Side-chain changes in a minibinder against D-sorbitol dehydrogenase

The binding site on the bacterial membrane-bound, FAD-containing D-sorbitol dehydrogenase poses a problem of mixed chemistry. Its helices present aliphatic and aromatic side chains with polar ones scattered among them, and its loops expose hydroxyls, amides and bare backbone. A binder has to cover the nonpolar surface without leaving the neighbouring polar groups short of hydrogen-bond partners.

Target sequence: MQGRTDRFLSLSAVLTGFTRAELLCAGVVDEYLRTLDAILPAGLVDELLAACEQLPQGVDLESAFTAQILDDPRMGPVARNLVLLWYCGTWTALPDAWRAAYGASPLDTNHVVSAVAYQAGLQWVAAGAHPAGAQQQGFGAWAMAPERSDP

Starting minibinder, 67 residues: SDERRKILIEGFPIVIDALATSFNAEELEIYYENIEEALKNDKDPEIKKAVKKLKSLTDKFIKKEKN

Structure prediction before any mutation:
């Protein structure tokens, strides 16, 4: 049986389009799991992991993920927030209707999760850019360490 | 990939709102410029619309800080 972190990496790879290794190297996997557990109702993260693991592999995966997870009224908003979390280091508040139906957390607010999370954001890798206040590759802030020339 | 792009574009205004609690006007302007540069060659009308909306929000926060 895979550990919870390993299962989260698999889900995150589908969500982000980055490899599990690239996501692990971002250095924020454990922080993001803790963030989700603190904000979301008990059991929701595990349900999302299980739903992802039951999807078909290969060419049908992306469409099945959309239909069965992204379009789901409960799991979909969480999965959409995970994309923003990975790309921007930012948790965005869930919709008011979602909060009313499934539970509000005081931590479910628009916020940057941490300075490390901001610097590790996949948006910088995808854009070929550097975050404001971050330094060029050669420091831990580049945990996404693509082997390409700079933006 | 279309779904991911849509999520990111729709989320950028919310991300700027979150950044405004910690970033000054210069940092927000740099953030906008990096996103605009990454998307400048994208011909999708929804992306162009989202980039214009993002600029408007960024300018609003910059104006607020200067006052």
């Amino acid at each position: 049986m895979q550990g919870r972190t390993d299962r989260f990496l698999s889900l995150s790879a589908v969500l982000t389009g980055f490899t599990r290794a690239e996501l692990l190297c971002a250095g924020v996997v454990d922080e993001y799991l803790r963030t989700l557990d603190a904000i979301l109702p008990a059991g929701l993260v595990d349900e999302l992991l299980a739903a992802c693991e039951q999807l078909p592999q290969g060419v049908d995966l992306e469409s099945a993920f959309t239909a069965q997870i992204l379009d789901d009224p409960r799991m979909g908003p969480v999965a959409r927030n995970l994309v923003l979390l990975w790309y921007c280091g930012t948790w965005t508040a869930l919709p008011d209707a979602w909060r009313a139906a499934y539970g509000a957390s005081p931590l479910d607010t628009n916020h940057v999760v941490s300075a490390v999370a901001y610097q590790a954001g996949l948006q910088w890798v995808a854009a070929g850019a550097h975050p404001a206040g971050a330094q060029q590759q050669g420091f831990g802030a580049w945990a996404m360490a693509p082997e390409r020339s700079d933006p | 990939s279309d779904e991911r792009r849509k999520i990111l574009i729709e989320g950028f205004p919310i991300v700027i709102d979150a950044l405004a609690t910690s970033f000054n006007a210069e940092e927000l302007e740099i953030y906008y410029e990096n996103i605009e540069e990454a998307l400048k060659n994208d011909k999708d009308p929804e992306i162009k619309k989202a980039v214009k909306k993002l600029k408007s929000l960024t300018d609003k926060f910059i104006k607020k800080e200067k006052n």

All structures and binding outcomes here are computed predictions, and none has been measured in an assay.

The starting design meets the target with two helices. On the binder's first helix, Arg4 hydrogen-bonds to the target backbone at Val14, Leu15 and Thr16, while Ile7 and Leu8 lie against the patch around target Val83. The same helix continues past target Cys88, Thr92 and Asn110. On the binder's second helix, Tyr31 rests against target Gln123 and Trp124. Each candidate is made from the best design so far, called the incumbent, and is compared with it.

1. The variant with valine in place of both binder Phe12 and Tyr31 is expected to lose affinity for the target. It yields no reliable bound arrangement, so only the old contacts can be read. Phe12, on the first helix, merely grazes target Cys88, whereas Tyr31 hydrogen-bonds to target Gln123 and packs against it and Trp124. Valine has neither the reach nor the hydroxyl of tyrosine, making position 31 the likelier cause, although the changes are not separated. The starting design remains the incumbent.

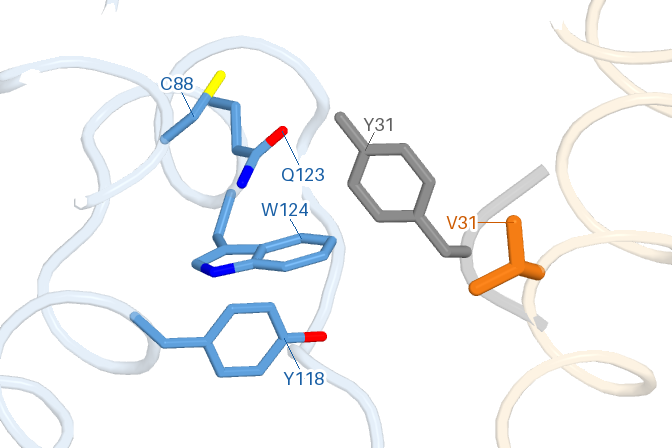
Valine (orange, the new side chain) in place of binder Tyr31 (gray, the old), overlaid on the earlier pose, with target Cys88, Tyr118, Gln123 and Trp124 in blue. Each close-up shows one of several predicted models, with close polar atoms joined by dashes; the text follows the consensus of the predictions, so the two can differ.

2. With lysine in place of Arg4 and glutamate in place of Gly11, both on the binder's first helix, modelled binding is weaker than the incumbent's. The candidate cannot be placed with confidence. Lysine keeps the positive charge but lacks the forked guanidinium group that can address several backbone carbonyls at once. Glutamate adds bulk and charge where glycine lightly touches the nonpolar target Leu84. Either could be responsible, and neither is kept.

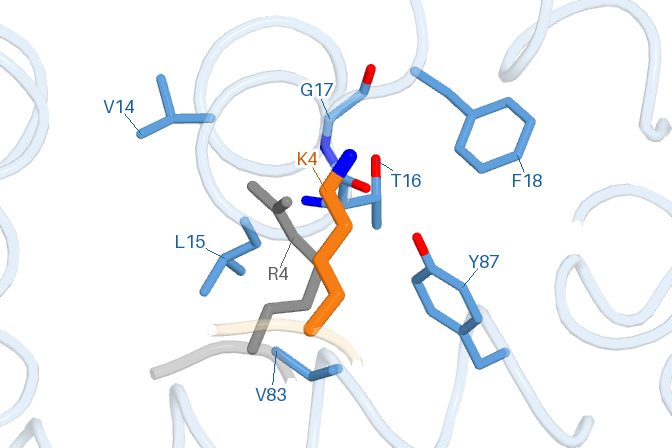
Lysine in place of binder Arg4, overlaid on the earlier pose, near target Val14, Leu15, Thr16 and Tyr87.

3. Leucine in place of binder Ile35, compared with the incumbent, is predicted to roughly preserve affinity. This second-helix isoleucine only brushes target Gln123, and leucine makes no lasting target contact, although binder Phe12 settles against target Cys88. Exchanging similar side chains at the margin of the interface appears to matter little. The incumbent stands.

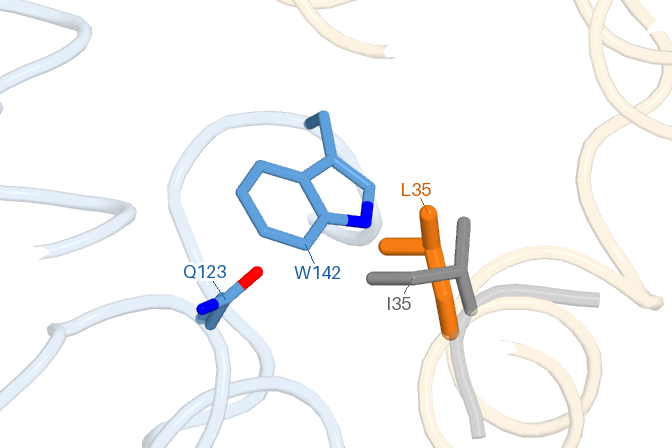
Leucine in place of binder Ile35, with target Gln123 and Trp142.

4. Introducing serine in place of binder Ile14 improves the predicted grip on the target. The isoleucine, on the first helix, lies against two polar loop residues, target Thr92 and Asn110. Serine stays against Thr92 and hydrogen-bonds to it. Binder Asp17 also gains a hydrogen bond to target Asn110, and binder Ala18 takes over from Val15 against target Thr90, while binder Leu19 leaves target Val112. A small polar side chain probably suits these loops better and gives its neighbours room to engage them. This candidate becomes the incumbent.

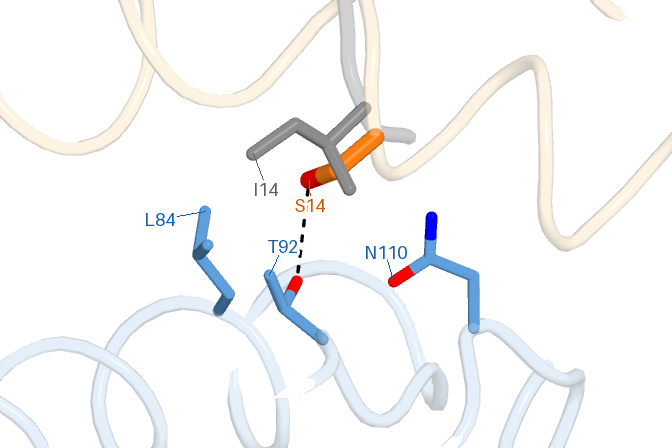
Serine in place of binder Ile14, with target Leu84, Thr92 and Asn110.

5. The variant with methionine in place of binder Ile7 is expected to lose affinity. Isoleucine fits against target Arg80, Val83 and Leu84. Methionine keeps the first two but exchanges Leu84 for Leu70, and the binder shifts, bringing its Asn34 against target Trp124. The compact, branched isoleucine seems to fill this patch better than a longer, more flexible chain. Ile7 is retained.

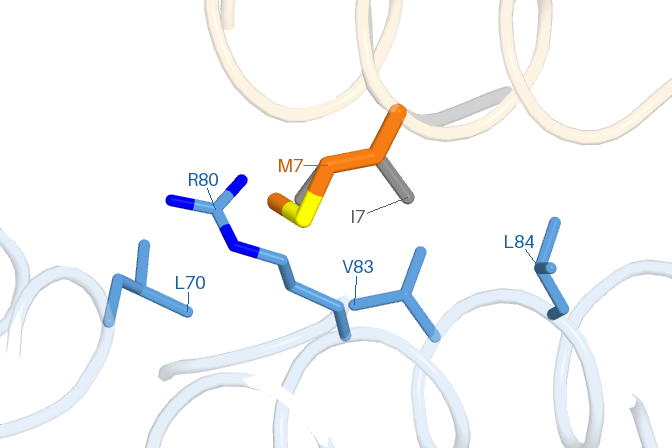
Methionine in place of binder Ile7, with target Leu70, Arg80, Val83 and Leu84.

6. With leucine in place of Ala18 and tyrosine in place of Ser22, both late in the binder's first helix, computed binding is about as strong as the incumbent's. Leucine keeps alanine's contacts with target Thr90, Asn110 and His111 and adds Val112. Tyrosine also leans on Val112, which serine only skims. The pose shifts, however, removing the salt bridge from binder Glu3 to target Arg80, the packing of binder Ile7 on target Leu84, and the hydrogen bond from binder Ser14 to target Thr92. These losses may cancel the new packing, which includes binder Phe12 on target Cys88. Neither change is carried forward.

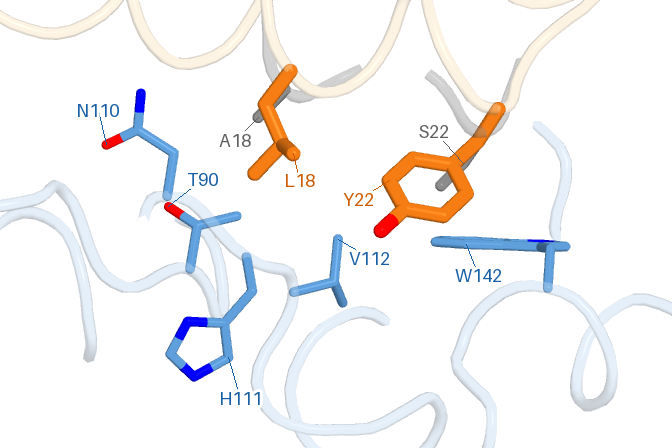
Leucine in place of binder Ala18 and tyrosine in place of Ser22, with the old binder overlaid on the new pose, near target Thr90, Asn110, His111 and Val112.

7. Isoleucine in place of binder Val15 is predicted to leave affinity close to the incumbent's. Both side chains reach from the first helix to target Cys88. As the pose shifts, binder Arg4 trades packing on target Tyr87 for Leu15, binder Asp17 moves against target Asn110, and binder Tyr31 stops packing on target Gln123. The extra carbon appears to redistribute contacts without a net benefit, and the incumbent stays.

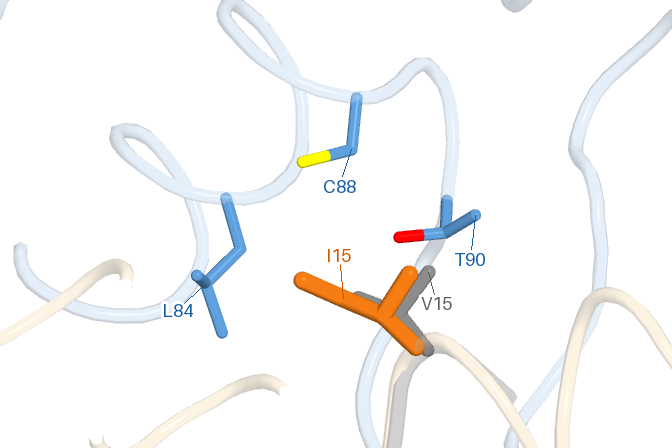
Isoleucine in place of binder Val15, with target Leu84, Cys88 and Thr90.

8. Putting glutamate in place of Ile30 and alanine in place of Asn34, on the binder's second helix, tightens the modelled grip. Ile30 has no consistent target contact, whereas glutamate hydrogen-bonds to the backbone of target Gly133. A carboxylate is a natural partner for an exposed backbone NH in a loop. Alanine, like the asparagine before it, only grazes target Trp124, and it also brushes Ala132. The gain comes even though binder Ser14 loses its hydrogen bond to target Thr92. The new backbone bond is a plausible cause, but neither change is tested alone. Both enter the incumbent.

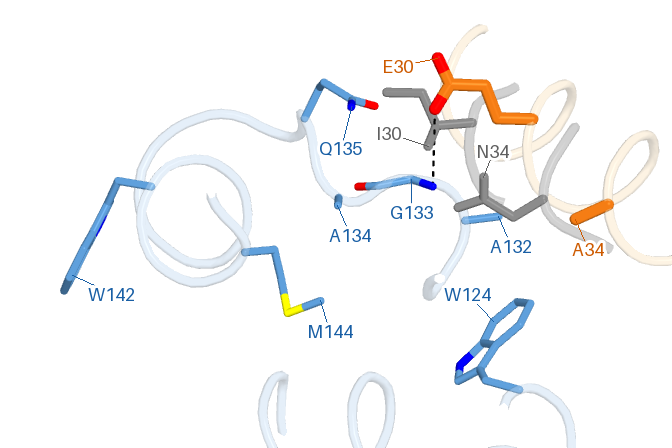
Glutamate in place of binder Ile30 and alanine in place of Asn34, near target Trp124, Ala132, Gly133 and Ala134.

9. The variant with lysine in place of binder Arg4 and tryptophan in place of Ala18 is expected to lose a great deal of affinity. No dependable pose emerges. Lysine puts at risk arginine's hydrogen bonds to the backbone of target Val14, Leu15 and Thr16, and tryptophan may be too large for the space alanine occupies against target Thr90, Asn110 and His111. Their separate effects are unknown, and both are discarded.

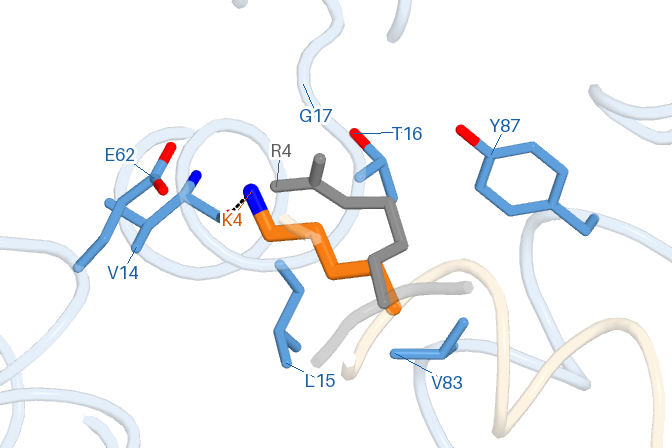
Lysine in place of binder Arg4, near target Val14, Leu15, Thr16, Glu62 and Tyr87.

10. When isoleucine in place of binder Val15 is assessed again, now alongside Glu30 and Ala34, predicted binding is stronger than the incumbent's. The side chain still rests on target Cys88, but binder Ser14 recovers its hydrogen bond to target Thr92, and binder Asp17 packs against target Asn110. Slightly more bulk may seat this part of the helix better, here without the shift seen in candidate 7. The value of a change can evidently depend on the rest of the sequence. Ile15 joins the incumbent.

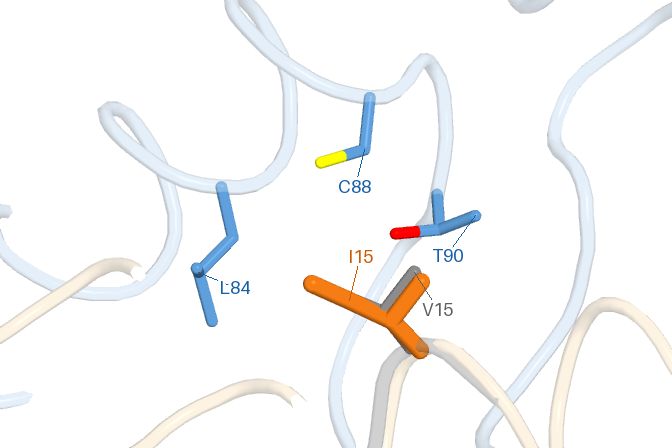
Isoleucine in place of binder Val15, beside target Leu84, Cys88 and Thr90.

11. Isoleucine in place of binder Arg4, compared with the incumbent, is predicted to reduce affinity. In this incumbent, arginine hydrogen-bonds to the backbone of target Val14 and lies along Leu15 and Thr16. Isoleucine packs against target Thr16 and Tyr87, but its side chain cannot donate a hydrogen bond. Nonpolar contact apparently does not make up for the lost link to the backbone. Arg4 stays.

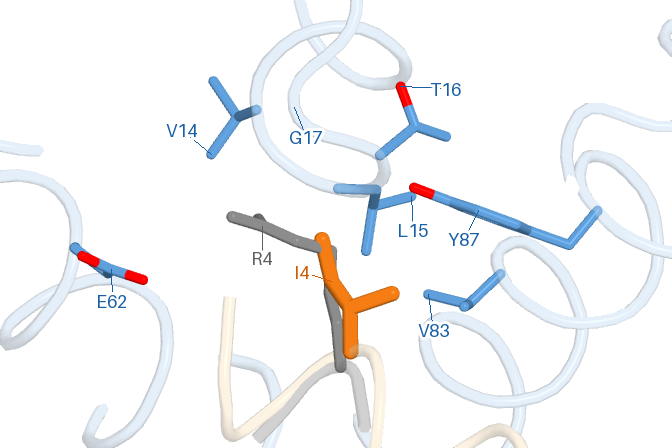
Isoleucine in place of binder Arg4, near target Val14, Leu15, Thr16 and Tyr87.

12. Introducing isoleucine in place of binder Ala38 leaves the computed grip essentially unchanged. Alanine, on the second helix, scarcely reaches target Ala127. Isoleucine packs against both Ala127 and Trp124, and binder Ile35 also meets that tryptophan. Earlier in the helix, binder Glu30 loses its hydrogen bond to target Gly133, and binder Tyr31 loses its packing on target Gln123. The gains and losses seem to balance, and the change is not adopted.

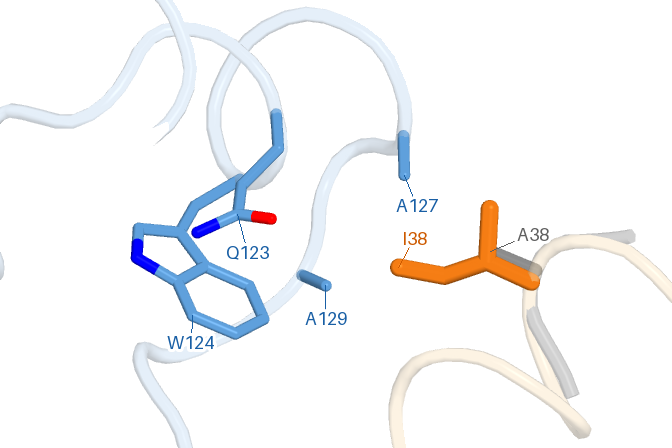
Isoleucine in place of binder Ala38, with target Gln123, Trp124, Ala127 and Ala129.

13. The variant with glutamine in place of binder Ile7 and tryptophan in place of Ala34 is expected to suffer a large loss of affinity. Its position on the target is unresolved. Glutamine would bring a polar amide to the largely nonpolar surface that isoleucine covers on target Arg80, Val83 and Leu84. Tryptophan could crowd target Trp124 and Ala132, which alanine just touches. Either or both may account for the loss, and the incumbent stands.

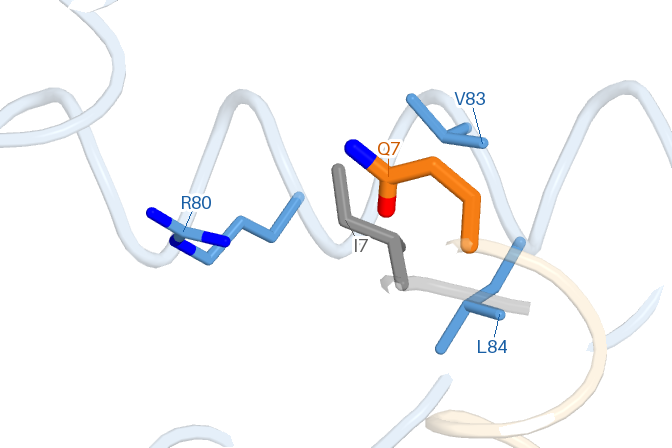
Glutamine in place of binder Ile7, overlaid on the earlier pose, with target Arg80, Val83 and Leu84.

14. With phenylalanine in place of binder Tyr31, modelled binding is weaker than the incumbent's. The ring still packs against target Tyr118 and Gln123, but it loses the hydrogen bond to Gln123 and exchanges Trp124 for Cys88. The pose shifts, breaking the bond from binder Ser14 to target Thr92 and parting binder Glu27 from target Gly133. New packing by binder Phe23, Ala34 and Ile35 does not compensate. Since only a hydroxyl is removed, that group probably helps hold the ring and its helix in position. Tyr31 is kept.

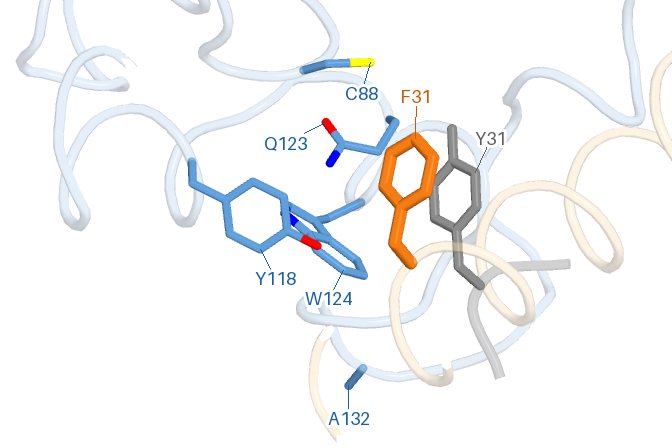
Phenylalanine in place of binder Tyr31, near target Cys88, Tyr118, Gln123 and Trp124.

15. Isoleucine in place of binder Arg4 together with leucine in place of Tyr31 is predicted to reduce affinity sharply. Isoleucine again meets target Thr16 and Tyr87 without the backbone hydrogen bond. Leucine leaves tyrosine's partners, target Tyr118, Gln123 and Trp124, for Ala115 and Gln119, and the binder adopts a different pose. The loss exceeds that of candidate 11, suggesting that removing the tyrosine adds a cost of its own. Neither change is kept.

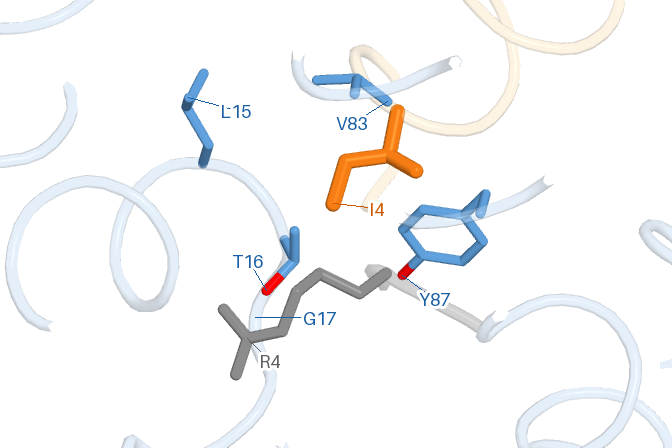
Isoleucine in place of binder Arg4, with the old binder overlaid on the new pose, near target Leu15, Thr16 and Tyr87.

16. Putting tyrosine in place of binder Ser22 and glutamine in place of Ile35 greatly loosens the predicted grip. No trustworthy pose is obtained. Ser22 now lies against target Trp142, where a large ring might not fit, although candidate 6 tolerates it in a different background. Ile35 hardly meets target Gln123, so any harm from glutamine might instead involve the binder's own packing. The contacts do not settle the cause, and the incumbent is unchanged.

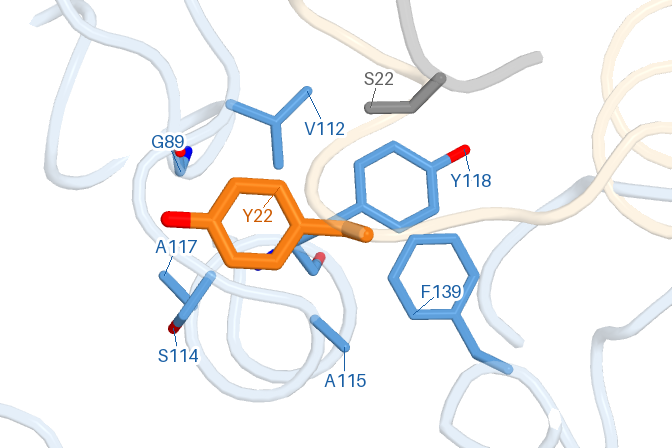
Tyrosine in place of binder Ser22, overlaid on the earlier pose, near target Val112, Ala115, Tyr118 and Phe139.

The best design overall is candidate 10, with serine in place of Ile14, isoleucine in place of Val15, glutamate in place of Ile30 and alanine in place of Asn34. It is predicted to bind far better than the starting design, and its interface is modelled with confidence.

Final sequence: SDERRKILIEGFPSIIDALATSFNAEELEEYYEAIEEALKNDKDPEIKKAVKKLKSLTDKFIKKEKN

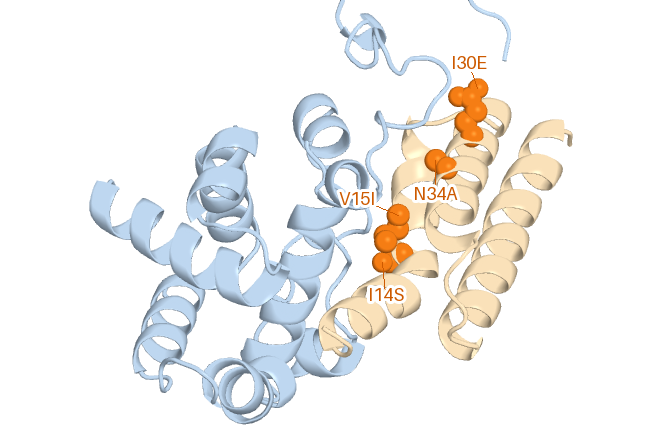
The whole final complex, with the target in pale blue, the binder in pale orange and the side chains that differ from the start as orange spheres.

The predictions favor a binder that keeps Arg4 to hydrogen-bond with the target backbone around Val14, the branched Ile7 on target Val83 and Leu84, and Tyr31, with both ring and hydroxyl, against target Tyr118, Gln123 and Trp124. Toward the target's loops they favor polar partners: binder Ser14 at target Thr92, binder Asp17 at target Asn110, and binder Glu30, tested only together with Ala34, at the backbone of target Gly133. Once that pair is present, they prefer isoleucine to valine at binder position 15, against target Cys88. They disfavor methionine at position 7 and the loss of hydrogen-bonding groups at positions 4 and 31, and lysine at position 4 fares poorly in both of its pairings. Added bulk at binder positions 18, 22, 34 and 38 brings no predicted gain in the candidates examined, at best trading new packing for contacts elsewhere.